# Side-chain changes in a nanobody against mRNA-decapping enzyme subunit 1

The target was mRNA-decapping enzyme subunit 1 from Schizosaccharomyces pombe: MEDENILRNAVNLQVLKFHYPEIESIIDIASHVAVYQFDVGSQKWLKTSIEGTFFLVKDQRARVGYVILNRNSPENLYLFINHPSNVHLVDRYLIHRTENQHVVGLWMFDPNDMSRIFNIVKESLLR

The starting nanobody, numbered sequentially rather than by an antibody scheme, was: DVQLVESGGGLVQPGGSLRLSCAASGFTFSTYSMGWFRQAPGKEREFIGAISWSGNIIFYAVSEWGRFTISRDNSKNTLYLQMNSLRPEDTAVYYCAASRRFSLDGREYYGYWGQGTLVTVSS

Backbone model:
Amino acid sequence: MEDENILRNAVNLQVLKFHYPEIESIIDIASHVAVYQFDVGSQKWLKTSIEGTFFLVKDQRARVGYVILNRNSPENLYLFINHPSNVHLVDRYLIHRTENQHVVGLWMFDPNDMSRIFNIVKESLLR
Amino acid sequence: DVQLVESGGGLVQPGGSLRLSCAASGFTFSTYSMGWFRQAPGKEREFIGAISWSGNIIFYAVSEWGRFTISRDNSKNTLYLQMNSLRPEDTAVYYCAASRRFSLDGREYYGYWGQGTLVTVSS
Repeated sequence: MEDENILRNAVNLQVLKFHYPEIESIIDIASHVAVYQFDVGSQKWLKTSIEGTFFLVKDQRARVGYVILNRNSPENLYLFINHPSNVHLVDRYLIHRTENQHVVGLWMFDPNDMSRIFNIVKESLLR
Repeated sequence: DVQLVESGGGLVQPGGSLRLSCAASGFTFSTYSMGWFRQAPGKEREFIGAISWSGNIIFYAVSEWGRFTISRDNSKNTLYLQMNSLRPEDTAVYYCAASRRFSLDGREYYGYWGQGTLVTVSS
């Protein structure tokens, strides 16, 4: 079990590095996440076509970010989280306000992943 | 040589519409994600939105949601920005930019830039 997790993590990291060579390590994983963006005009969350495995990662410059390997197309998402104040838990969403004022809603199919990832993001950025 | 050339800027009255184009050459346009930025006089360059290389995924800055539409035509190597309900505060030089990564982050993640096209919104 421990050896299987180590091997799975190594395979995951190789896949991530194929797309993003600058990624150094995986901090945590959420198995299934759907990506939403907030529509100010309608005051609703609108689902994007990005949905898949979520990887919290650290790059060679020690920047914290996440990759979602999209199950719906080859078009993945890779975003940085630059400050703990950029993430919030609201309802069922882990909300990420990017530096460019985009509001991304991460809907984690396992609600335990939502709380765990939120706390780890906060901890990773304080160092 | 890589080139991104914006066009379609000009003078428009408040409430009007304008469509900007960004013609790309010197690289494989269909493998790059694209972004639109703008810079008003005396202000920092601000992000408007980004579109993935297939055109299937589009993100907009929250403040611009609903008024602007980004699209692309990979067969013509052209990126578009449709701007509606224009206001004087939309007056700026508008830039297109290209990245190998679909990024909503800052301008440092875009490797190619155009020279810009001026949009003036004035009564």

All structures here were computed, so every effect on binding is a prediction, not a measurement.

## Step 1: F59S

The predicted affinity with F59S fell far below that of the starting design. F59, in CDR2, had rested against target Q37, T48 and I50, and with serine there the nanobody found no reliable pose. A small hydroxyl side chain probably could not cover the surface that the ring had buried.

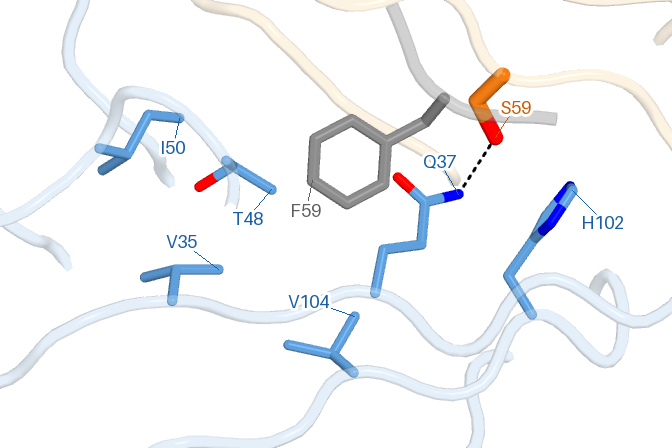
F59S, with the old side chain in gray, the new one in orange, and target residues including Q37, T48 and I50 in blue. In every panel, a dashed line is a polar contact in that particular model; the discussion ignores those that don't recur across predictions.

## Step 2: W53R

Against this target, W53R made for a worse predicted binder than the starting design. The CDR2 tryptophan had lain against target P74 and E75, its backbone hydrogen-bonded to E75. Arginine might seem a natural partner for that glutamate, but the placement became uncertain, perhaps for want of the flat indole surface.

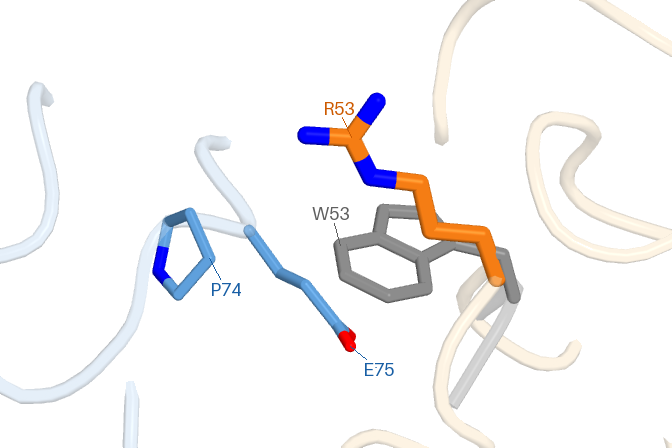
W53R beside target P74 and E75.

## Step 3: W53R, G106N and Y109F

For predicted binding, W53R, G106N and Y109F together were highly beneficial, and this variant became the current lead. R53 lay against target P74 and E75, as tryptophan had. In CDR3, G106 had only grazed target N100, whereas N106 met target F80. F109 gave up the tyrosine's hydrogen bond to target R63 and touched Y78 as well as F80.

Elsewhere, binder F59 reached target V35 and binder F102 reached I50, while some other CDR3 contacts lapsed. Since W53R alone had been unfavorable, better packing around target F80 seemed a likely explanation, though this step could not apportion the credit.

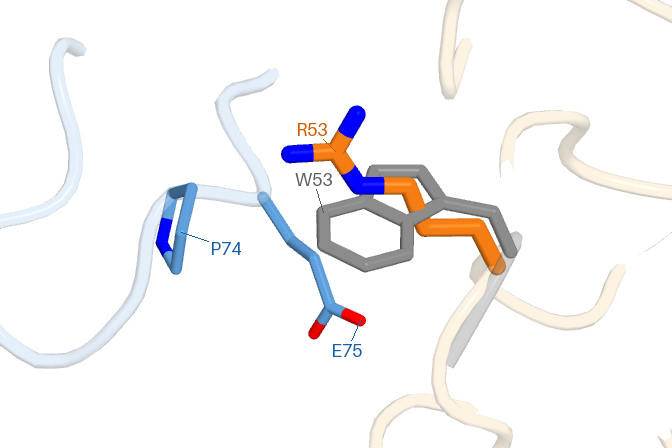
W53R with target P74 and E75.

## Step 4: I57N, I58Y and E108Q

The variant carrying I57N, I58Y and E108Q had much lower predicted affinity than the current lead. Binder I57 had touched target I50 and E75, the backbone of I58 had bonded to target Q37, and E108 had paired with target R61 and R63. No dependable pose remained. Losing nonpolar packing and a complementary charge could both have mattered, as could the added bulk at 58.

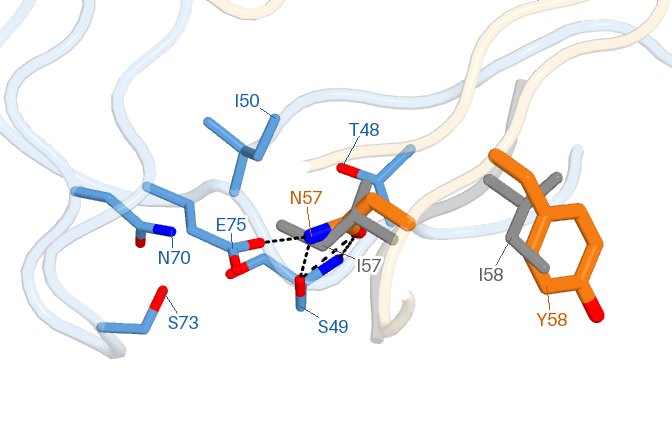
I57N and I58Y near target T48, S49, I50 and E75.

## Step 5: I57S, N106P and R107N

The model indicated that I57S, N106P and R107N greatly weakened the interface. They replaced the side chains lying against target I50 and F80, along with an arginine that had no stable target partner. The complex was too uncertain to show which change mattered.

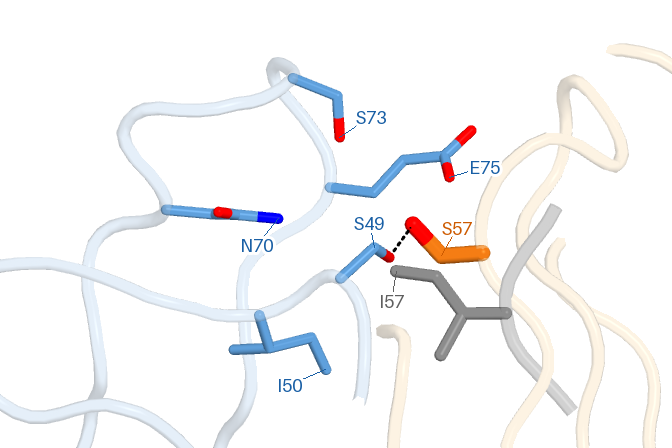
I57S near target S49, I50 and E75.

## Step 6: R101K, F102T and N106W

The affinity expected from R101K, F102T and N106W trailed the current lead's by a wide margin. Binder R101 had leaned on target Y20 and formed a salt bridge with E22, while binder F102 and N106 had met I50 and F80, respectively. Lysine kept the charge, but CDR3 was reshaped in several places at once, and no convincing arrangement emerged.

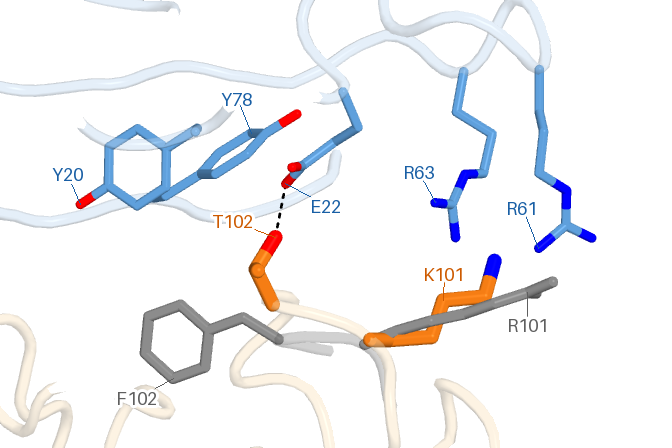
R101K and F102T near target Y20, E22 and Y78, with the old binder superposed on the new pose.

## Step 7: N106P

On its own, N106P made for a far worse predicted binder. Asparagine had sat against target F80, and with proline the nanobody could not be placed reliably. Proline restricts the backbone and removes its amide hydrogen, so it may have distorted CDR3. This change could also have been enough to explain step 5.

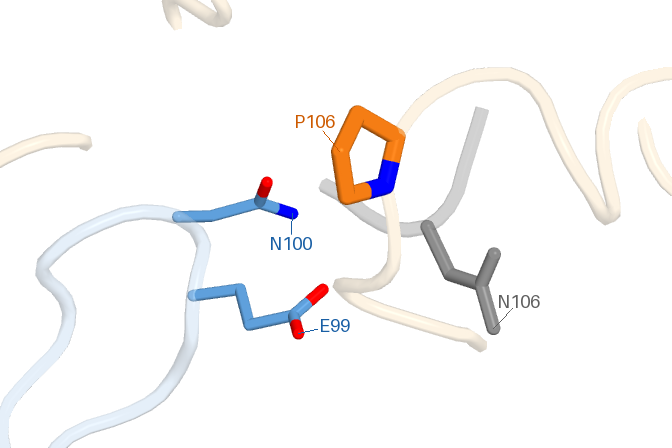
N106P near target E99 and N100, with the old binder superposed on the new pose.

## Step 8: S52K

As far as modelled binding went, S52K was severely detrimental. The small CDR2 serine had been tucked against target E75. Lysine offered the opposite charge to that glutamate yet gave no settled pose, suggesting that space mattered more here than charge.

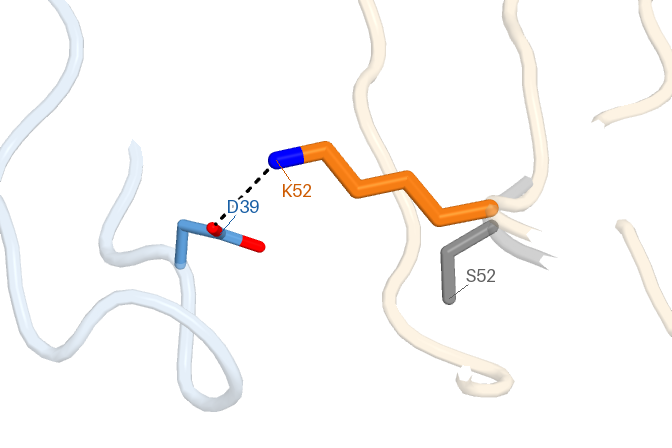
S52K and target D39, with the old binder superposed on the new pose.

## Step 9: S52R

The S52R variant showed far lower computed affinity than the current lead. Replacing the serine beside target E75 with another long, positive side chain again left the complex ill-defined, supporting the inference that this position had little room.

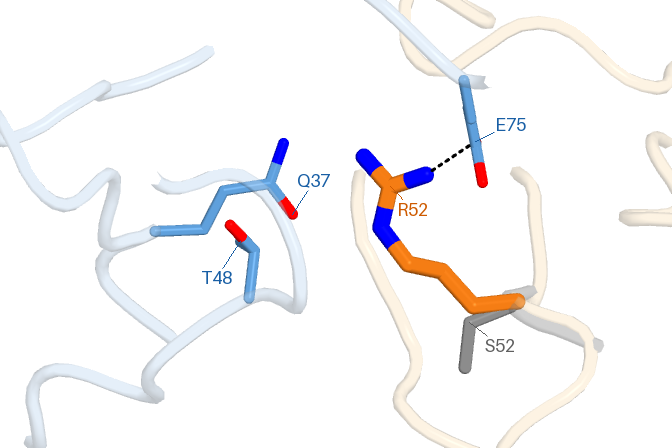
S52R with target Q37, T48 and E75, the old binder overlaid on the new pose.

## Step 10: F59Q

In the model, F59Q weakened the interface drastically. In the current lead, the ring lay among target V35, Q37, T48, I50 and H102. Glutamine is larger than the serine tried earlier, but it too yielded no credible pose. This partly nonpolar patch apparently needed a broad hydrophobic face.

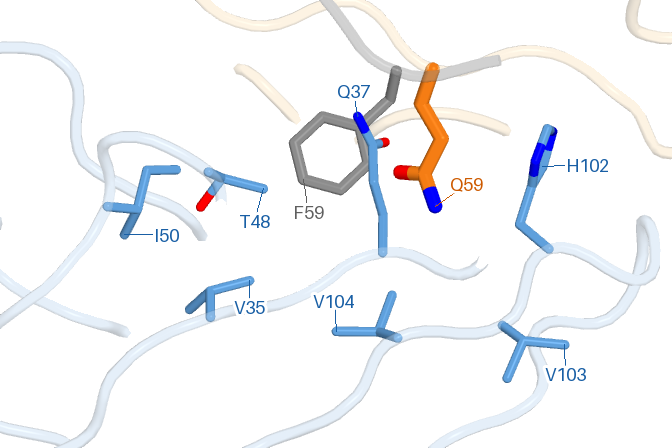
F59Q among target V35, Q37, T48, I50 and H102.

## Step 11: F102L

The predicted affinity conferred by F102L slightly exceeded that of the current lead, and the change was carried forward. Phenylalanine had touched target I50, whereas leucine met target L77, and binder F109 lost contact with target Y78. The smaller, branched side chain may have fitted a little better while keeping the contact hydrophobic.

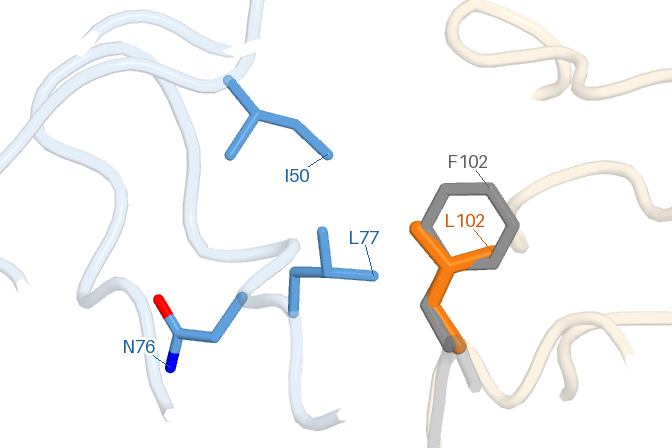
F102L beside target I50, N76 and L77.

## Step 12: S52T, R101K and D105R

Together, S52T, R101K and D105R made for a much poorer predicted binder. S52 had hydrogen-bonded to target E75, R101 had paired with target E22, and D105 had bonded to target T98 while touching N100. Reversing the charge at 105 was chemically the harshest change, but without a trustworthy pose the conservative ones could not be excused.

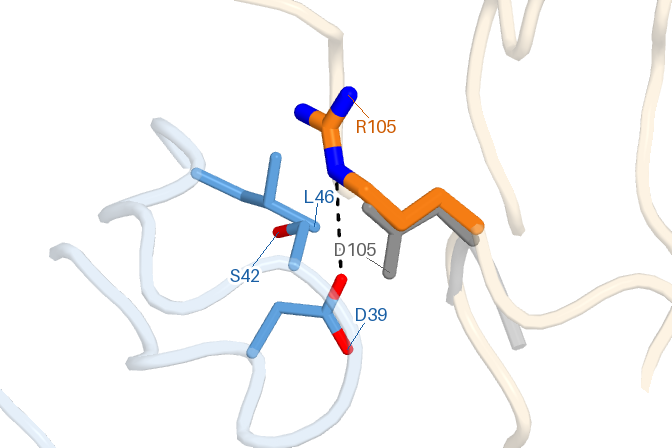
D105R with target D39, S42 and L46, the old binder overlaid on the new pose.

## Step 13: I57T

For predicted binding, I57T was detrimental. Isoleucine had contacted target I50 and E75; threonine kept I50, touched T48 and hydrogen-bonded to S49. Binder R53 lost its backbone bond to target E75, and framework contacts shifted. The new polar contact apparently did not repay these losses and the smaller hydrophobic surface.

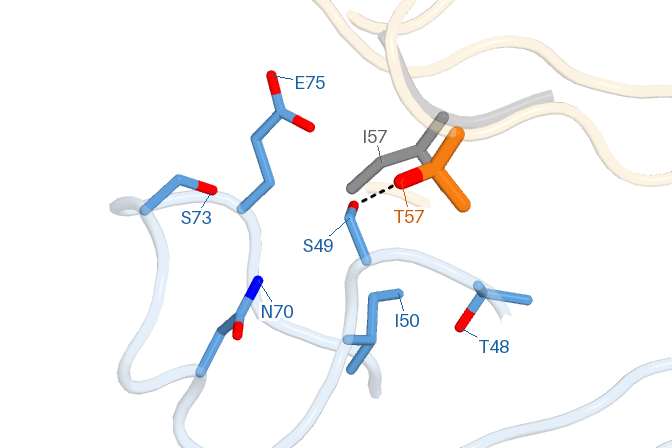
I57T near target T48, S49, I50 and E75.

## Step 14: L102Y

The L102Y variant had much lower expected affinity than the current lead. Leucine had nestled against target L77, and tyrosine left the docking unresolved. Because phenylalanine had been only slightly behind leucine, the likely problem was the hydroxyl, through its added length or the cost of burying it.

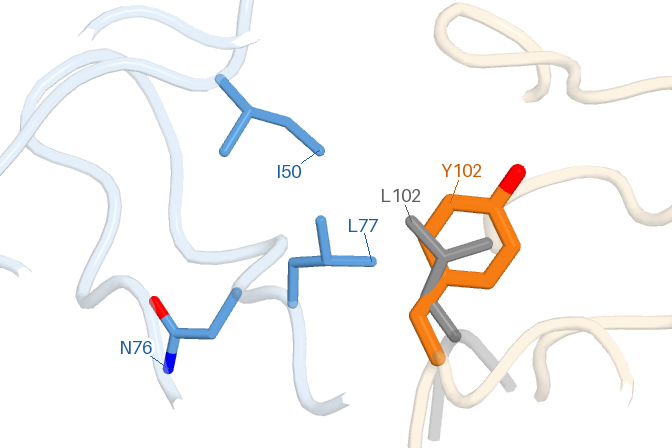
L102Y beside target I50, N76 and L77.

## Step 15: F109Y

The model had F109Y weakening the interface sharply. Either ring lay against target F80, but the restored tyrosine did not recover its original bond to target R63. Binder F47, I57 and L102 also lost contact with target H102, E75 and L77, respectively. An unsatisfied hydroxyl may have shifted the nanobody, and the reversal argued that Y109F had contributed in step 3.

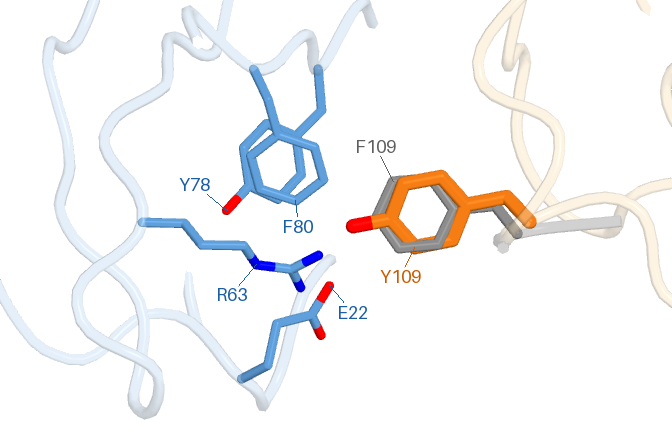
F109Y near target R63, Y78 and F80.

## Step 16: E108S

The computed affinity with E108S fell short of the current lead's. Glutamate had formed a salt bridge with target R63, while serine made no lasting target contact. Binder L104 gained target H102, but binder R53 lost its backbone bond to E75. Serine presumably lacked both the reach and the charge for this basic patch.

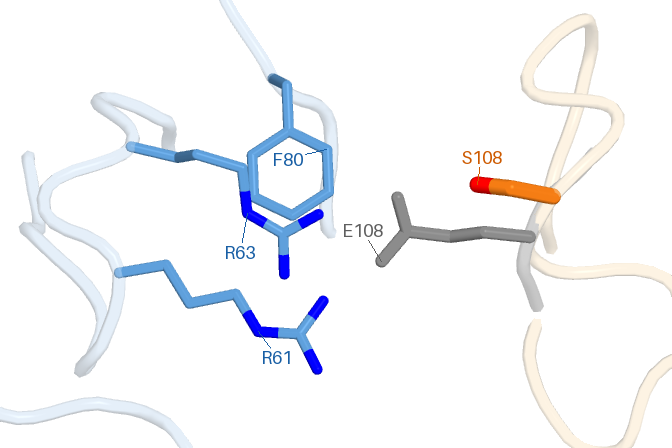
E108S near target R61, R63 and F80.

## Step 17: F59Y, N106R and F109W

Against the target, F59Y, N106R and F109W produced a far worse predicted binder. F59 had occupied the patch around target V35 and I50, and N106 and F109 had both touched target F80. Every replacement was larger, so crowding was plausible, but no secure pose emerged to locate the trouble.

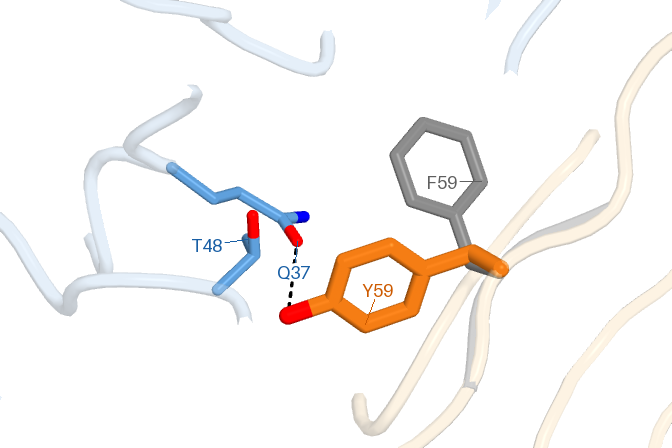
F59Y with target Q37 and T48, the old binder overlaid on the new pose.

## Step 18: N106M

Where predicted binding was concerned, N106M was harmful. Methionine kept asparagine's contact with target F80 and added L79 and T98, while binder L104 and F109 picked up target H102 and Y78. The contacts did not explain this result, since the packing had become more extensive.

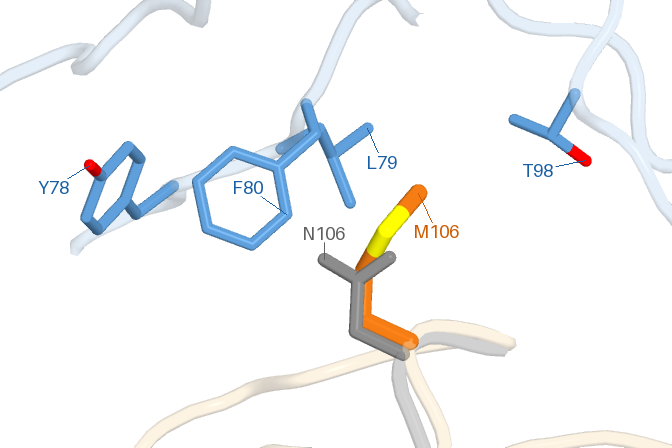
N106M among target Y78, L79, F80 and T98.

## Step 19: L104T

The L104T variant had higher predicted affinity than the current lead and replaced it. Leucine had touched target L77 and L79; threonine kept L79 and met H102. Binder F59 now reached target L77, A61 reached target Q101, and D105 reached target H102, although binder Y60 lost its backbone bond to that histidine. The shorter side chain may have let its neighbors settle closer.

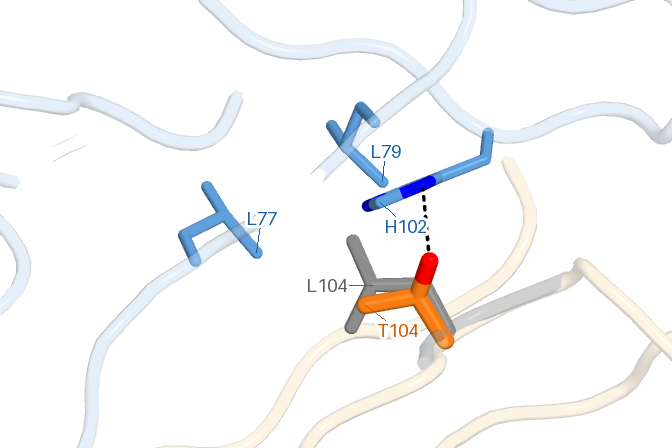
L104T beside target L77, L79 and H102.

## W53R, F102L, L104T, G106N and Y109F together

The best design overall had a confidently modelled interface and was predicted to bind far better than the start. Its sequence was: DVQLVESGGGLVQPGGSLRLSCAASGFTFSTYSMGWFRQAPGKEREFIGAISRSGNIIFYAVSEWGRFTISRDNSKNTLYLQMNSLRPEDTAVYYCAASRRLSTDNREFYGYWGQGTLVTVSS

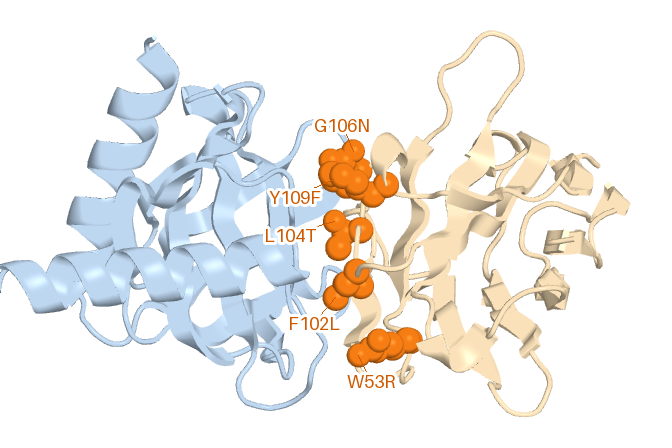
The whole complex, with the target in pale blue, the binder in pale orange, and side chains that differ from the start as orange spheres.

## What this target wants from a binder

In CDR2, the predictions favored phenylalanine at 59 against the target patch around V35, Q37 and I50, with hydrophobic isoleucine at 57. Target E75 was held by small S52 and by hydrogen bonds from binder 53 and 54. Arginine at 53 was carried along but never shown to help alone.

In CDR3, they favored leucine at 102 against target L77, compact threonine at 104 by target L79 and H102, and asparagine at 106 with phenylalanine at 109 against target F80. Glutamate at 108 suited target R61 and R63. Binder R101 paired with target E22, and binder D105 bonded to T98 and N100, though neither was changed in isolation.

The predictions disfavored long, positive side chains at 52, polar replacements at 57 and 59, tyrosine at 102 or 109, proline or methionine at 106, and loss of the acid at 108. Overall, they favored side chains of fitting size and polarity over those that merely added contacts.